Side-chain swaps in a minibinder against a DinB family protein

The target was a DinB family protein from Paenibacillus.

Target sequence: MGSNARKLYSYHVWANEKLIKHLKALPDTTTWTQQVKSVFPSIRETLLHIYSVDNVWLLTVSNDTINIDEMITEVGRIRTESETWNIEQLEAQFHTLAGRYVDFMEQQGDLDEAKQISHPHYGTLDTSYSDLIQHVVNHGTYHRGNVTAMLRQLGQAGTATDYIHYLYDLTHQ

Starting minibinder, 68 residues: MSKLEELKELFGELQENAFSISFEDRSELLEELYDLADEVAEESGGDEESIRAIKQALAFAIKIEAFQ

Folding the sequences together gives this model.
Amino acid sequence: MGSNARKLYSYHVWANEKLIKHLKALPDTTTWTQQVKSVFPSIRETLLHIYSVDNVWLLTVSNDTINIDEMITEVGRIRTESETWNIEQLEAQFHTLAGRYVDFMEQQGDLDEAKQISHPHYGTLDTSYSDLIQHVVNHGTYHRGNVTAMLRQLGQAGTATDYIHYLYDLTHQ
Amino acid sequence: MSKLEELKELFGELQENAFSISFEDRSELLEELYDLADEVAEESGGDEESIRAIKQALAFAIKIEAFQ
């Protein structure tokens, strides 16, 4: 039951890759940096948010207790380095991050095991690794929906990244 | 006002208000907090008070952003 988190994460990777390939194929390659009136000021900023938050969650699940110095360092690195990333570099970064998530899930083994997290406002949550992976997937899906809306504002077509399309793609092998 | 005092003031504002203001306003304050933390780091010469203040502010900011 909770083991479906691995499949959901594979969907997350597939959806990110599909969206980025679509952006790279657009006739106007500047579309992803153009300003829009939305929750983030551009598609680029939305994708960077997904990437940064995915990194924060990986650090959270990879340690018995959160290493705040490591987290501050990693977020700082992402903020600084990403200022110059083109879309190919961001794509490569997502690919590398996906490899780290797969390695974590293999090392953890049973994702239904309990995991506790804390938040300065919401307090302590007793949950599971599978719930947290599902959150990562849901969070990415939410923001890719925003990207689709931004594409429409910019006069460009979106691409279908719904989970059902991933399932159909699996059957064409 | 010193950059350190500005950082502490902004951090206090976020601690009080982050969960009752809009996404856009919160994001703007978080960007200001990151920028201010960088300025404090550049100016401080590495004193303990500045390091601790930066760490507390950034730890909070990261946790807020992770829920956005």

Binding was never measured; all structures and outcomes here are computed predictions.

The first mutant, carrying F19→L, K55→L and L58→V, was predicted to bind far less well than the starting design. Leucine at 55, in binder helix 3, still touched target I72 but could not form lysine's salt bridge to target D69. In a binder loop, L19 traded target H119 for Y122, while V58 stayed against target I72. The lost charge pair was a plausible cause, though no swap was tested alone.

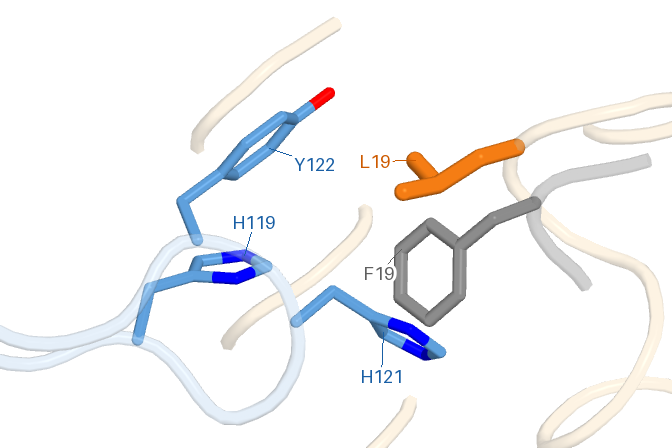
F19→L beside target H119, H121 and Y122, with the old side chain gray, the new one orange and target residues blue. Dashes in these pictures mark polar contacts in a single prediction; the discussion ignores those that don't recur across predictions.

The modeled effect of E31→Q, A59→W and Q68→L on binding was detrimental. Neutral Q31 gave up a salt bridge to target R79, although binder D35 and D38 formed their own. The bulky W59 reached target I66, I68 and M71, and L68 kept a backbone hydrogen bond to target H143. Elsewhere, binder F23 lost target F40 and binder Y34 lost target V75, perhaps offsetting the gains.

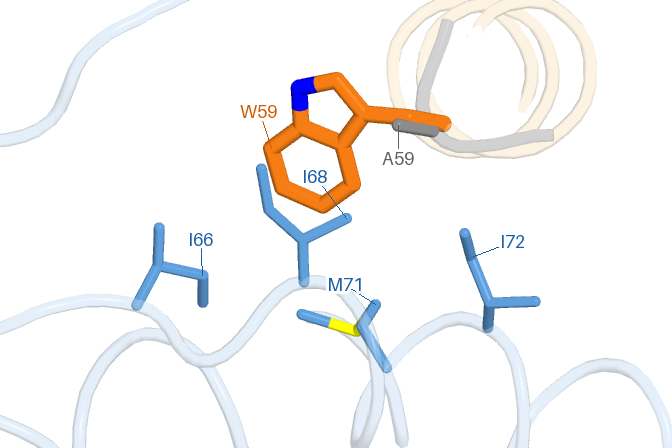
A59→W with target I66, I68, M71 and I72.

Modeling suggested that, upon F23→W and F67→W, the binder lost affinity. W23, in helix 2, still lay against target V39 and F40. W67, in helix 3, added target I117 to phenylalanine's partners W57, H119 and Y122. However, binder K63 lost its backbone hydrogen bond to target H119, so the larger rings may have disturbed the local fit.

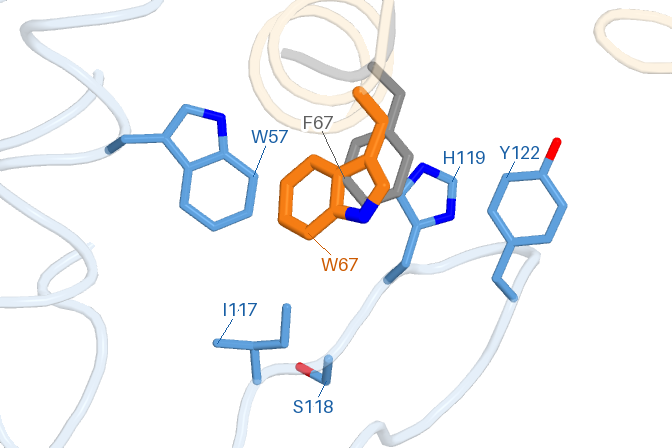
F67→W with target W57, I117, S118, H119 and Y122.

The mutant with K55→M, F67→Y and Q68→Y fell far short of the starting design in predicted binding. Y67 kept the old ring's partners, and Y68 added hydrogen bonds to target Y122 and H139. Methionine, like leucine before it, touched target I72 but left D69 without its salt bridge, again suggesting that binder position 55 needed a positive charge.

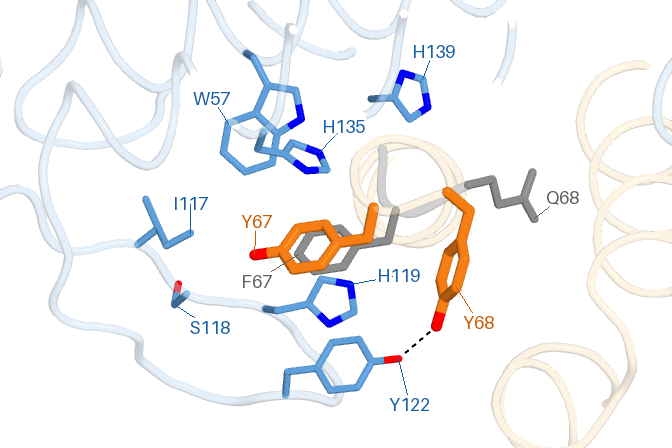
F67→Y and Q68→Y with target W57, I117, S118, H119, Y122, H135 and H139.

The computed effect of F23→Y and F67→A was strongly unfavorable. Y23 preserved the contacts with target V39 and F40, but alanine was too short to replace a ring among target W57, H119 and Y122, and only grazed H119. Binder K63 also lost its hydrogen bond to the backbone of target S118. The vacated aromatic site seemed the likelier problem.

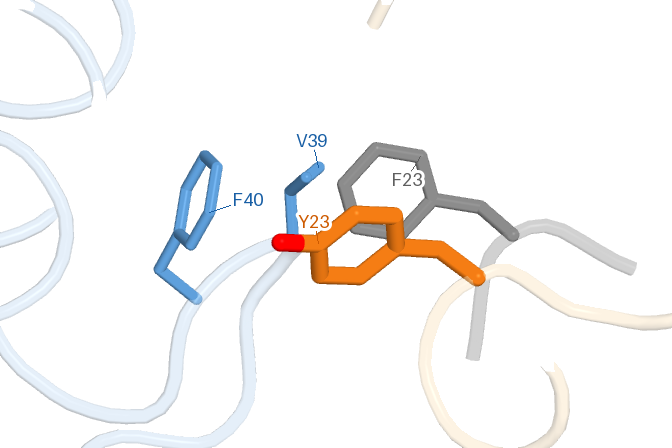
F23→Y with target V39 and F40.

Upon I62→A and F67→R, predicted affinity dropped sharply. The mutant could not be placed on the target with confidence, so its contacts were unknown. Binder I62 had nestled among target V56, M71, I72 and V75. Shrinking it while putting a charge at 67 probably removed two hydrophobic anchors at once.

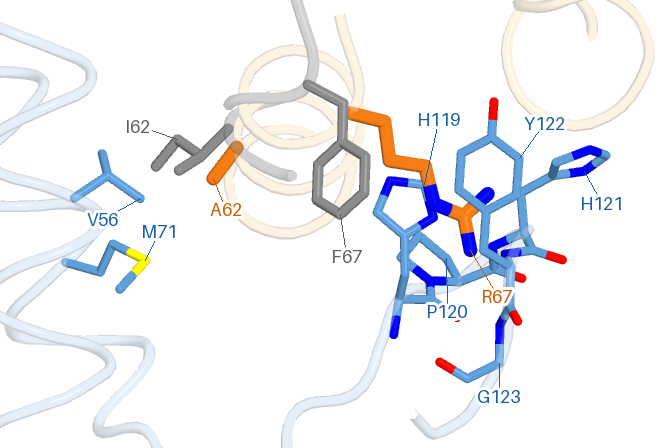
I62→A and F67→R, laid onto the earlier design's pose, with target V56, M71, H119, P120, H121, Y122 and G123.

A binder carrying E31→N, K63→R and I64→V was predicted to outperform the starting design, and became the current lead. The contacts did not explain why. N31 lost the salt bridge to target R79. R63 kept lysine's contacts with target H119 and P120 but not its hydrogen bond to S118, and V64, like isoleucine, only brushed target H119. All three swaps were carried forward.

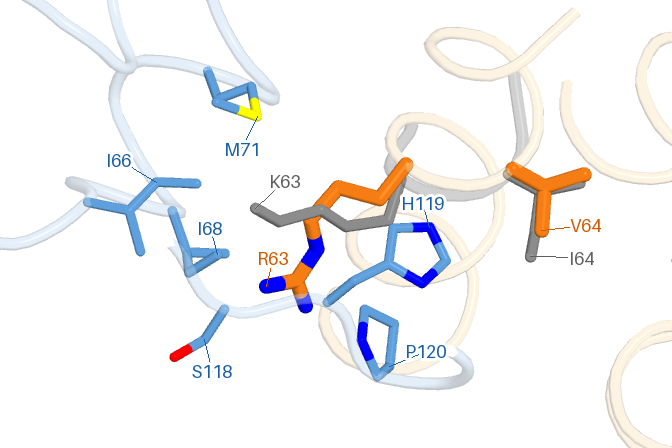
K63→R and I64→V with target I66, I68, M71, S118, H119 and P120.

The effect of F23→W, S27→L and R63→F on modeled binding was severely detrimental, and the binder shifted pose. W23 left target V39, F40 and H143 for H49, S52, V53 and V75, while L27 met target I72. F63 touched target I66, H119 and Y122 but lost the backbone hydrogen bond to H119. The added hydrophobic bulk may have suited the original pose poorly.

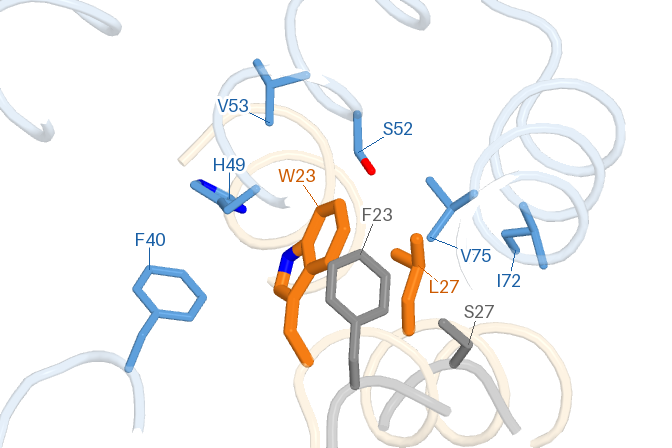
F23→W and S27→L, with the old binder laid onto the new pose, beside target F40, H49, S52, V53, I72 and V75.

Modeling indicated that, with F23→E and K55→R, the binder gained affinity, and this mutant became the current lead. E23 gave up target F40 and H143, stayed against V39 and hydrogen-bonded to Y142, suggesting that this site could use a polar partner. R55 no longer touched target I72 but kept the salt bridge to D69. The gain could not be assigned to either swap alone.

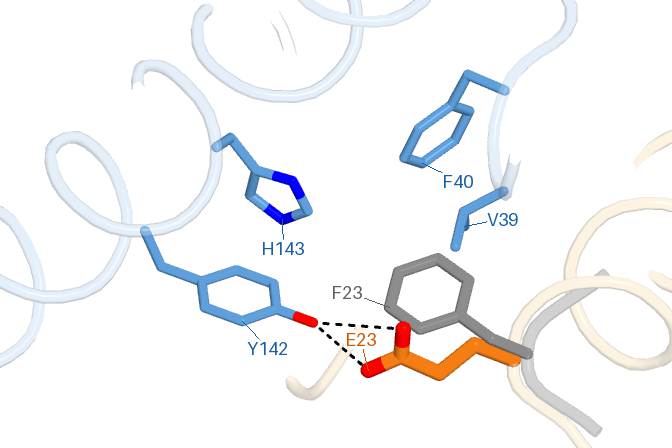
F23→E with target V39, F40, Y142 and H143.

The mutant bearing F19→Y and D38→Y surpassed the current lead in predicted binding and replaced it. Y19 kept the ring against target H119, H121 and Y122. In helix 2, D38 had lacked a stable partner, whereas Y38 lay against target G76 and R79. Glycine leaves room for a flat ring, and arginine pairs well with aromatics, so this new surface may have helped. Binder R63 also gained target I68, and binder E65 gained target H49.

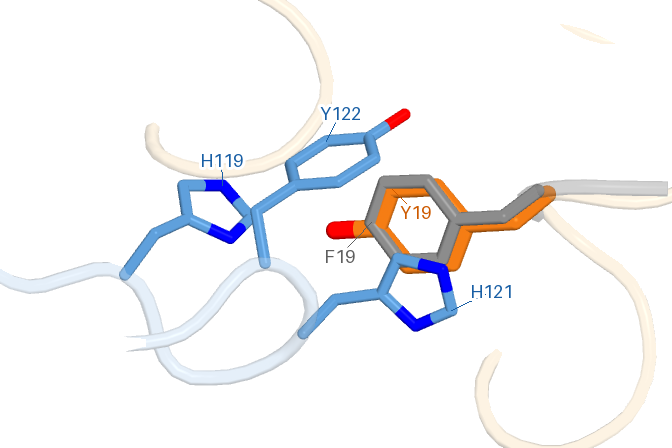
F19→Y with target H119, H121 and Y122.

The predicted effect of N17→V and Q68→N was roughly neutral, and neither swap was kept. Position 17, in binder helix 1, made no lasting target contact with either side chain. The shorter N68 lost target H49 but retained the hydrogen bond to H143, which used the binder's backbone and so needed no particular side chain.

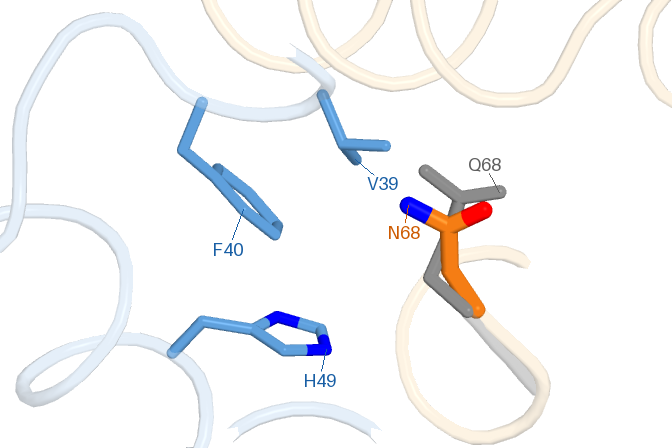
Q68→N with target V39, F40 and H49.

Upon L58→F and Q68→E, the binder was computed to lose much affinity. F58 still contacted target I72, and E68, like N68, kept the bond to target H143 while losing H49. Elsewhere, binder S27, Y38 and R63 lost target F40, R79 and I66, respectively. The bigger ring or the added negative charge may have unsettled the fit.

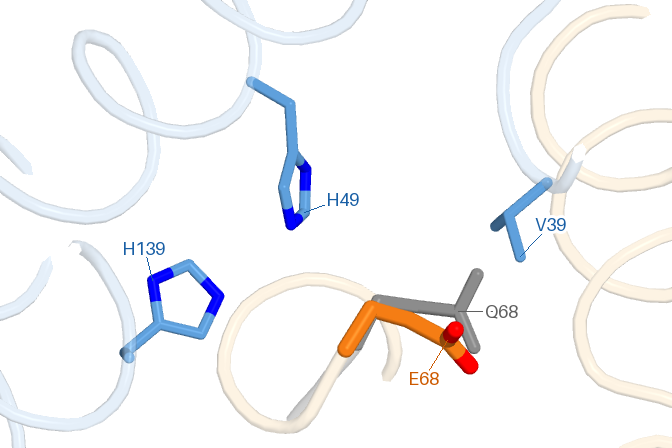
Q68→E with target V39, H49 and H139.

The mutant with Y19→Q, Y38→F and E65→Q was predicted to bind far more weakly than the current lead. Q19 hydrogen-bonded to target Y122 but lost H119, as leucine had, suggesting that a ring spanned this loop better. F38, lacking the hydroxyl, kept target G76 but not R79. Q65 hardly reached target H49, and binder R63 lost target I66 and I68.

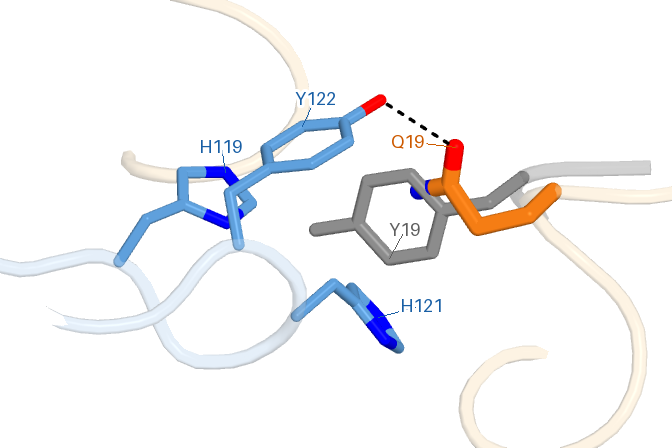
Y19→Q with target H119, H121 and Y122.

The effect of E24→I and S27→A on predicted binding was about neutral, so the current lead stood. In helix 2, I24 added target S38 to its contact with V39. A27 still touched target V39 and F40, but lost serine's hydrogen bond to the V39 backbone. Either these changes mattered little or they cancelled out.

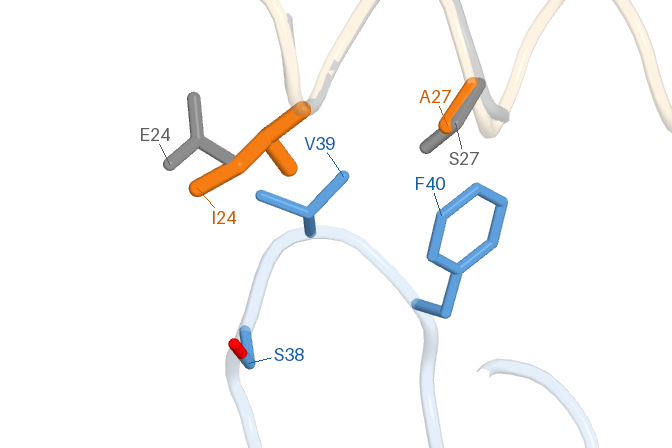
S27→A and E24→I with target S38, V39 and F40.

Modeling suggested that, after N31→D, Y34→L and D47→S, affinity declined. N31 hydrogen-bonded to target R79 in the current lead, and D31 made a salt bridge there. L34 kept target R79 but lost V75, while binder loop position 47 had no stable partner before or after. Binder S27 also lost its hydrogen bond to target V39. The extra charge pair apparently could not make up for such losses.

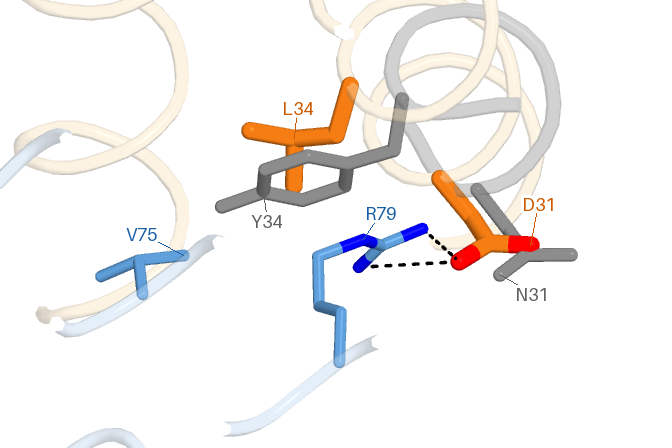
Y34→L and N31→D with target V75 and R79.

The binder carrying N31→H and R63→E underperformed the current lead in predicted binding. H31 preserved the hydrogen bond to target R79, although binder D35 lost its salt bridge there. In the current lead, R63 lay against target I66, I68, H119 and P120 and hydrogen-bonded to the S118 backbone. The shorter, acidic E63 kept only P120 and its own backbone bond to H119, so reach and hydrogen-bond donation probably mattered here.

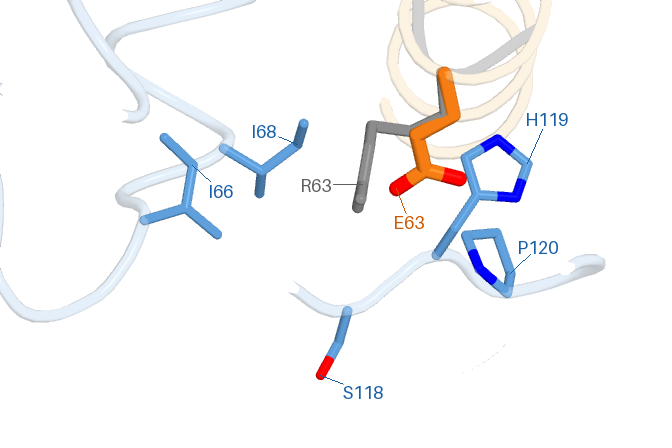
R63→E with target I66, I68, S118, H119 and P120.

The best design overall carried F19→Y, F23→E, E31→N, D38→Y, K55→R, K63→R and I64→V. Its interface was modeled with confidence, and its predicted binding far exceeded that of the start.

Final sequence: MSKLEELKELFGELQENAYSISEEDRSELLNELYDLAYEVAEESGGDEESIRAIRQALAFAIRVEAFQ

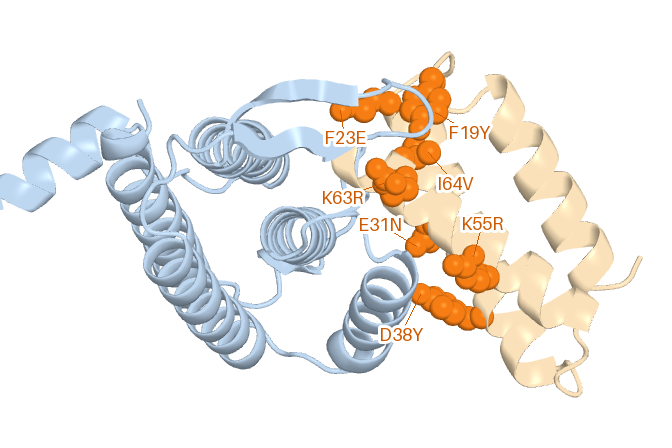
The whole final complex, with the target pale blue, the binder pale orange and side chains that differ from the start as orange spheres.

Because swaps always came in groups, preferences at single positions remained inferences. The predictions favored a hydrophobic center: binder I62 among target V56, M71, I72 and V75, binder L58 on target I72, and binder F67 against target W57, H119 and Y122. They also favored a ring at binder 19 along the target's H119 to Y122 loop, and tyrosines at binder 34 and 38 beside target V75, G76 and R79.

Around that center, the predictions favored a positive charge at binder 55 for target D69, a long basic side chain at binder 63 near target S118 to P120, and glutamate at binder 23 for target Y142. Binder N31 and D35 served as polar partners for target R79, while positions 17, 24 and 27 tolerated the modest changes in the neutral mutants.

The models argued against removing the charge at binder 55, shrinking 62, replacing F67, dropping the rings at 19 or 34, and enlarging 23 or 58. Additional contacts alone did not ensure better predicted binding.